A protein surface that mixes charged side chains with oily ones poses two problems at once. A binder must cover the apolar groups, yet supply partners for any charges it takes out of water. Such was the largely helical site on the target here, a core-binding (CB) domain-containing protein from Arthrobacter, where arginines lay alongside leucine, phenylalanine and tryptophan.

The target sequence was: MDKFTVEEILRTFFTLSAEGKQTATAARYARVLAQLRLYLETDGWIYLTPDRAVLLDLERSFNPEHAFARIFDAEDLLYTLHGFLDPRWLLPGLQDRRTQVSLTSRLVQWLCSRALVDPSWHGGQVREVLAAAQIMRRNRGGAA

The starting binder, a nanobody, was: EVQLVESGGGLVQAGGSLRLSCVASGITISSRTMAWYRQPPGNERDWVATIEGEKLYYADSVKGRFTVSRDNAKNTLYLQMNSLEPEDTATYYCWDFNDDIWGQGTLVTVSS

This is the structural model for those sequences.
Amino acid sequence: MDKFTVEEILRTFFTLSAEGKQTATAARYARVLAQLRLYLETDGWIYLTPDRAVLLDLERSFNPEHAFARIFDAEDLLYTLHGFLDPRWLLPGLQDRRTQVSLTSRLVQWLCSRALVDPSWHGGQVREVLAAAQIMRRNRGGAA
Amino acid sequence: EVQLVESGGGLVQAGGSLRLSCVASGITISSRTMAWYRQPPGNERDWVATIEGEKLYYADSVKGRFTVSRDNAKNTLYLQMNSLEPEDTATYYCWDFNDDIWGQGTLVTVSS
């Protein structure tokens, strides 16, 4: 199983996702990516083990730019992704928020489909992210 | 407009083989990232195999027994399944990553 950094994962996933999309859709994807990067670099530590959080703090003392994305891998990403769907991290525009929820669900599925995470070991966390995405879709529909 | 239609499922005895097809319409599948998933009865959907450009990826449970491929002229994704086991019993779905489209599935039953 290849170990890609979160930086490589985000670059690859968003490049593949944006291929052939219209300008407006690609712009929405870029806004979601920016929000995900901000989330990872500010709150991504919340679900890390203490050892991983210490490692992140150490890296930030050397080079704070994109520290989470540069040092962590697909498993670290998987375990923090449900927090990206917390209400405080949802983008304000309806289309942007719909895209955020959809891309997060697709990212988790893509991580499995590339064997970047082993779903036999991490299936529970995959389900947790997908369940969070479903809840966000229902709450959006209920607020009308 | 975009559709994926799976076929080729059925009842087969353990040790047998089947080839599943996923015919795409409304898109051209060449160079796309596409995958097979399966859902055993009463269980969640599990990843099986992926084709991404020229690269092939397989779940550990199917490595050496299953082969994913595509025929661009027929706009069709295939899953060749050999040495089938009862644990392979599931509804098999094809997935298009680029547009996040799923087929309706084809049932494979492997009897002992």

Every structure and every effect on binding described here came from computation, not experiment. Residues are numbered sequentially along each chain, not by an antibody scheme. Each mutant was made from the best design so far, called the reference, and compared with it.

The first mutant was E52L/N98D/D100Y. In the binder's CDR2, E52 had formed a salt bridge with target R114, while in CDR3 the backbone of N98 had hydrogen-bonded to target K21 and D100 had rested against target R106. Against the target, these swaps made for a worse predicted binder. The mutant could not be placed reliably. Removing two carboxylates from beside arginines was a plausible cause, though no swap could be blamed individually.

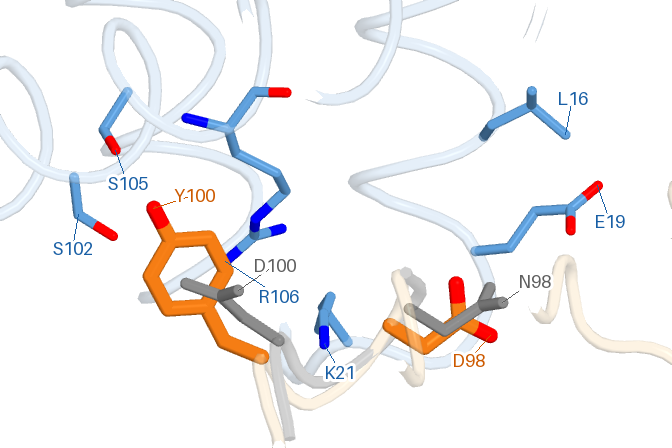
D100Y and N98D overlaid on the earlier pose near target K21 and R106, with old side chains in gray, new ones in orange and target residues in blue. In every panel, a dashed line is a polar contact in that particular model; only those that persist from model to model count as bonds in the text.

T50V/Y57R/D100E altered the same CDR3 aspartate and two CDR2 residues. T50 had hydrogen-bonded to the backbone of target S113, and Y57 had both lain against target R114 and hydrogen-bonded to it. Put simply, the binder was predicted to stick less tightly, and no dependable pose emerged. Valine lacks threonine's hydroxyl, and an arginine at 57 would face another positive charge; either might have hurt.

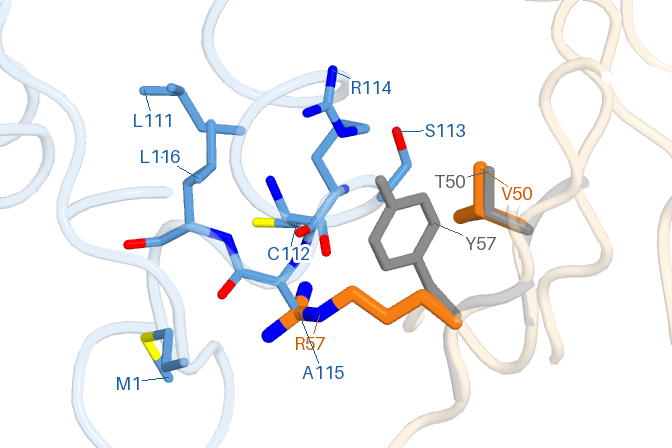
Y57R and T50V overlaid on the earlier pose near target S113 and R114.

Y57I changed only the tyrosine beside target R114. When this swap was applied, contact with the target was expected to weaken. The binding geometry became uncertain. Isoleucine is hydrophobic but offers neither a flat ring nor a hydroxyl, which suggested that R114 needed more than an oily neighbor.

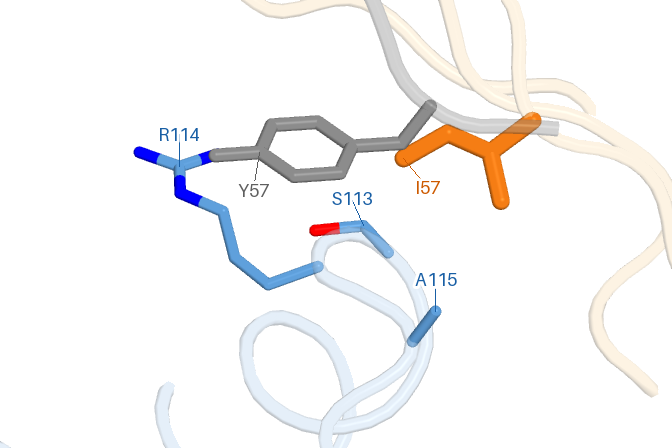
Y57I beside target S113, R114 and A115.

T28N/S31N/G53K involved two CDR1 positions and one in CDR2, none of which had touched the target consistently. Predicted binding strength was far higher than for the reference, and this mutant took its place, carrying all three swaps forward. The asparagines made no lasting contact, whereas K53 formed a salt bridge with target E19. That pairing was the visible novelty, but with three simultaneous swaps it could not be given the credit.

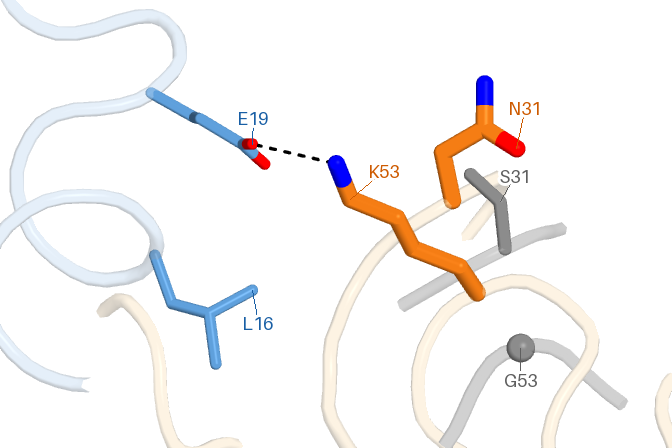
G53K and S31N, with target L16 and E19.

D100L replaced an aspartate that now only grazed target S102, R106 and R137. The swap made for a far worse binder in the prediction, with no trustworthy pose. Even a loosely held carboxylate had probably suited this patch of hydroxyl and guanidinium groups, to which leucine could offer neither charge nor hydrogen bonds.

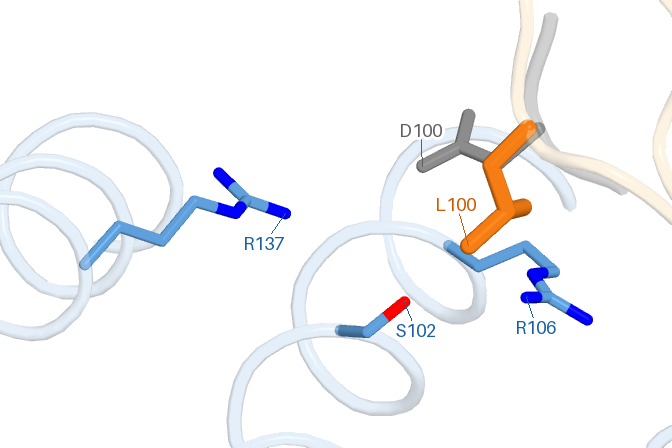
D100L overlaid on the earlier pose near target S102, R106 and R137.

R32H changed a CDR1 residue that had no regular partner on the target. The modelled binder stuck more tightly and became the reference. H32 found no partner either, and elsewhere the binder lost the backbone hydrogen bond from N98 to target R106 and the salt bridge from D99 to target K21. The contacts did not explain the gain.

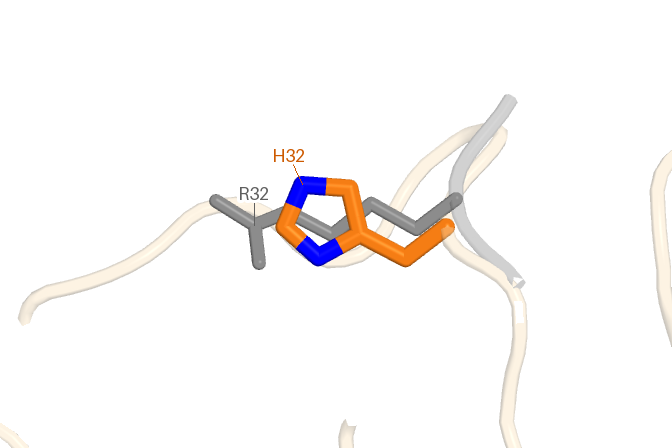
R32H, with no target residue near enough to be drawn.

Y57D returned to the tyrosine that lay against target R114 and hydrogen-bonded to it. With this swap, contact with the target was predicted to weaken greatly, and the complex could not be modelled with confidence. Opposite charge alone was apparently no substitute for tyrosine. Like isoleucine, aspartate is short and has no ring, so reach and an aromatic face were probably what the arginine required.

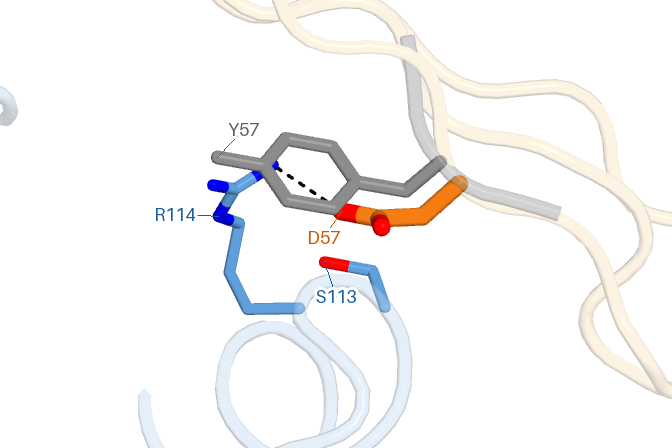
Y57D beside target S113 and R114.

F97Y added a hydroxyl to the CDR3 ring that nestled among target F13, L16, S17, R106 and W110. Computed binding strength was far lower than for the reference. No convincing pose was found. The pocket is largely apolar, and the hydroxyl may have crowded it or been stripped of water without gaining a partner.

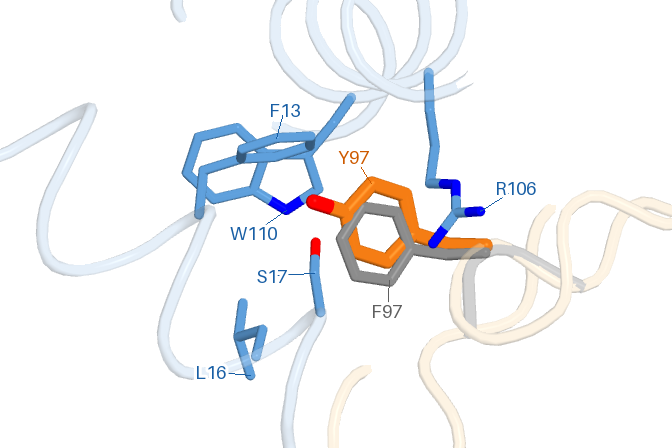
F97Y overlaid on the earlier pose among target F13, L16, S17, R106 and W110.

F97Y/N98D combined that swap in the pocket with one at the next residue, whose backbone had hydrogen-bonded to target K21. The pair made for a far worse predicted binder, again without a settled pose. Since F97Y had done similar harm alone, the result showed only that N98D did not rescue it.

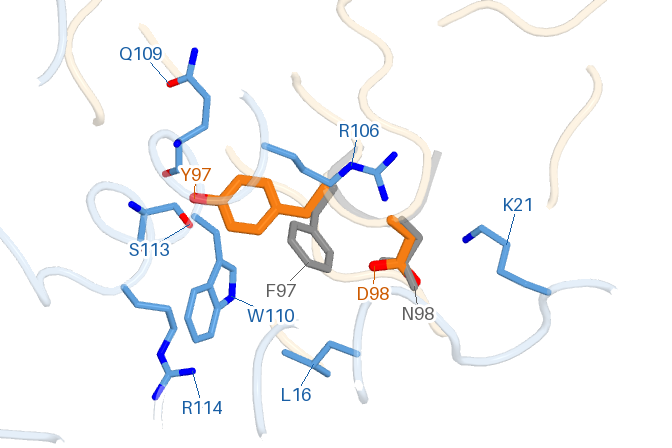
F97Y and N98D overlaid on the earlier pose near target L16, K21, R106 and W110.

E52I/F97D changed the pocket phenylalanine together with the glutamate, which in this reference hydrogen-bonded to target W110 as well as pairing with target R114. The binder was expected to stick far less tightly, and its position on the target was unresolved. The swaps put an apolar group where a charge had been satisfied and a charge among apolar groups, and either mismatch might have sufficed.

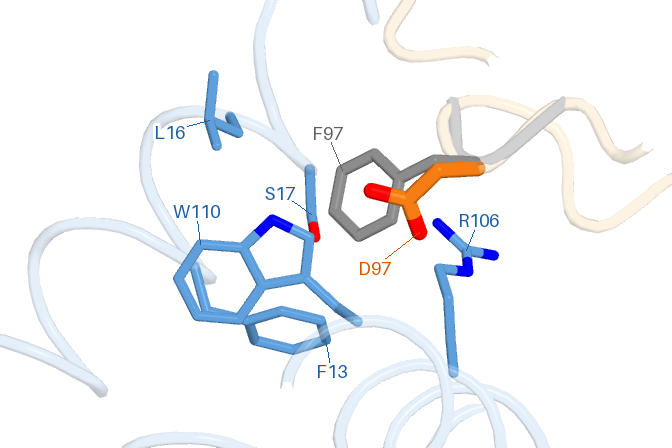
F97D overlaid on the earlier pose among target F13, L16, R106 and W110.

E52G/F97L/D100Y altered the binder's partners for target R114 and W110, for the apolar pocket, and for target R106. When these swaps were applied, modelled contact with the target weakened sharply. No reliable arrangement remained to inspect. Leucine preserved the oily character of position 97, but with both flanking acids gone, its own suitability could not be judged.

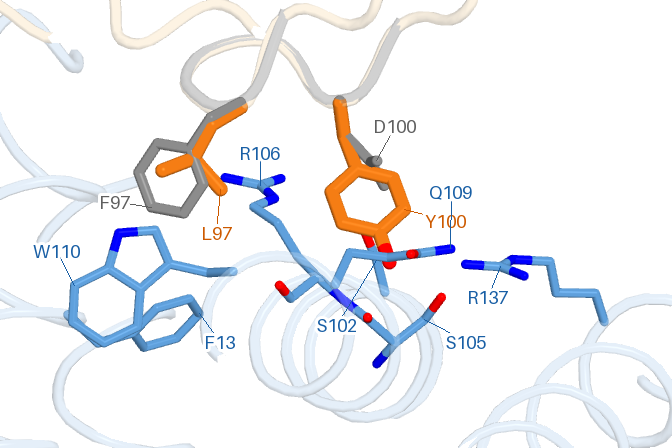
F97L and D100Y overlaid on the earlier pose near target F13, R106, W110 and R137.

F97M/D100E exchanged the ring in the pocket and the aspartate that leaned on target R106. Predicted binding strength was higher than for the reference, so both swaps were kept. M97 sat against target F13, L16 and W110, though no longer against S17 or R106. E100 hydrogen-bonded to target S102 and S105, lay against S102 and R106, and formed a salt bridge with R137. Elsewhere, binder Y37 settled against target Q109, binder K53 met target L16, and binder N98 hydrogen-bonded to the L16 backbone, while binder W95 lost touch with target R106.

Glutamate's extra methylene probably brought its charge within reach of these polar partners, while flexible methionine kept the pocket apolar. Neither swap was tested alone, however, and D100E had also been part of the weaker T50V/Y57R/D100E mutant.

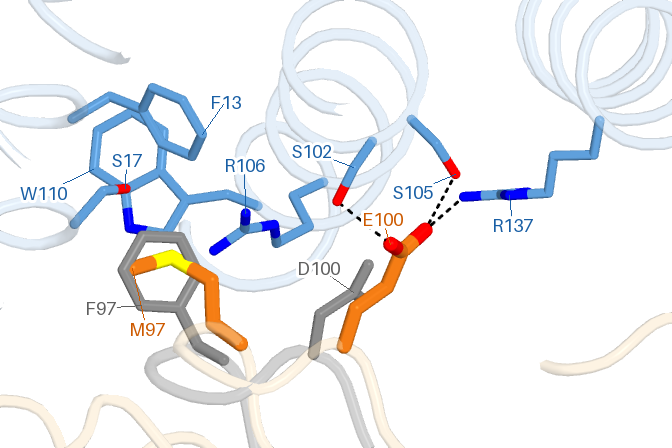
F97M and D100E, with target F13, S102, S105, R106, W110 and R137.

T50F/Y57I/E100Y replaced the residues that had hydrogen-bonded to the backbone of target S113, to target R114, and to target S102 and S105. Against the target, the combination made for a far worse computed binder. It gave no credible pose. Y57I had already been harmful alone, and added bulk at 50 and loss of the salt bridge to target R137 may have compounded the damage.

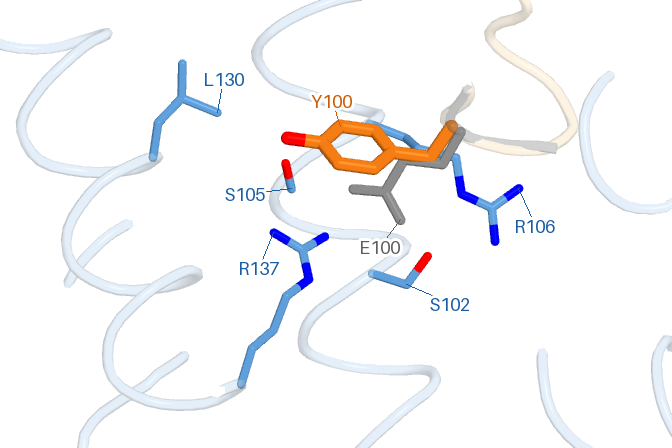
E100Y overlaid on the earlier pose near target S102, S105, R106 and R137.

K53G restored the original glycine in place of the lysine that touched target L16 and paired with target E19. Put simply, the binder was predicted to stick about as before, and the reference, with K53, was retained. G53 made no consistent contact, so the salt bridge appeared dispensable in this background, perhaps because water competed for both charges. The earlier gain from T28N/S31N/G53K thus remained without a clear explanation.

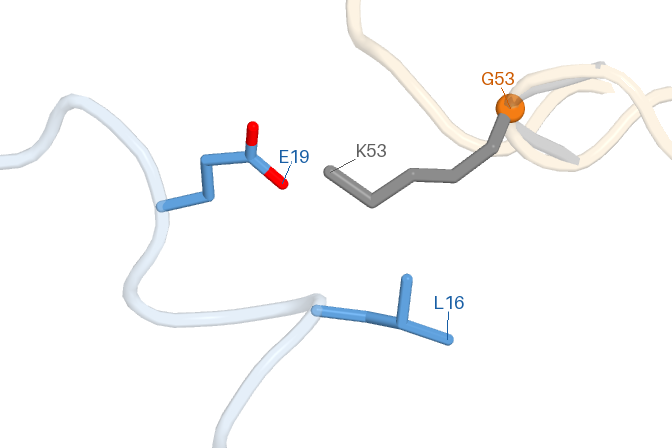
K53G beside target L16 and E19.

E52Y/K53E/W95N changed that same lysine, the glutamate that engaged target L16, W110 and R114, and a CDR3 tryptophan lying on target Q109 and W110. With these swaps, contact with the target was expected to weaken markedly. The mutant had no well-defined pose. Loss of the R114 salt bridge, repulsion from target E19 and removal of a broad aromatic surface were all possible causes that could not be separated.

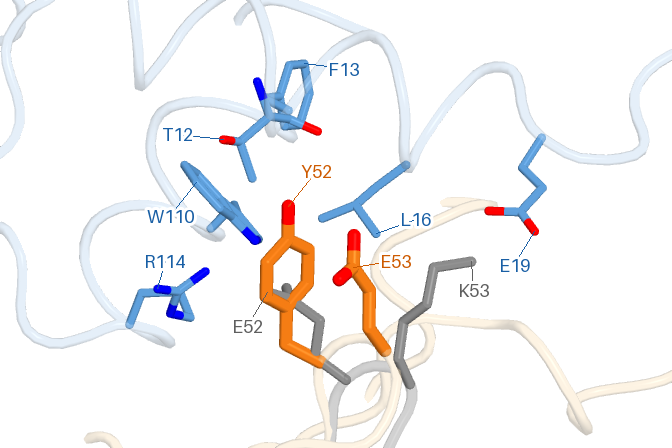
E52Y and K53E overlaid on the earlier pose near target L16, E19, W110 and R114.

The best design overall was therefore T28N/S31N/R32H/G53K/F97M/D100E. It was predicted to bind far better than the starting nanobody, and its interface was modelled with confidence.

Its sequence was: EVQLVESGGGLVQAGGSLRLSCVASGINISNHTMAWYRQPPGNERDWVATIEKEKLYYADSVKGRFTVSRDNAKNTLYLQMNSLEPEDTATYYCWDMNDEIWGQGTLVTVSS

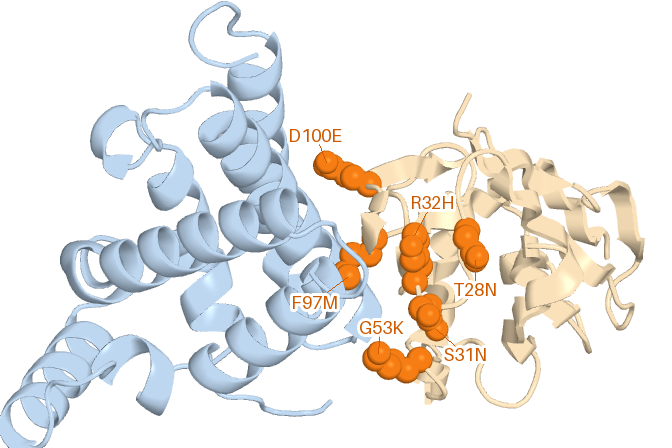
The final complex, with the target in pale blue, the binder in pale orange and side chains that differ from the start as orange spheres.

For this target, the predictions favored an apolar center flanked by acids. Binder position 97 called for a hydrophobic side chain against target F13, L16 and W110, with methionine in the best design and phenylalanine also workable. Position 100 called for a carboxylate facing target S102, S105, R106 and R137, a role filled most fully by glutamate. Target R114 was best served by tyrosine at 57 and glutamate at 52, although the latter was only ever replaced in combination.

Binder T50 and W95, and framework residues Y37, E44, W47 and W102, completed the modelled interface but were never tested singly. N28, N31 and H32 accompanied predicted gains without steady contacts, and lysine at 53 appeared optional. The predictions argued most clearly against tyrosine at 97, leucine at 100, and isoleucine or aspartate at 57, and every mutant that removed the acid at 52 or 100 fared worse.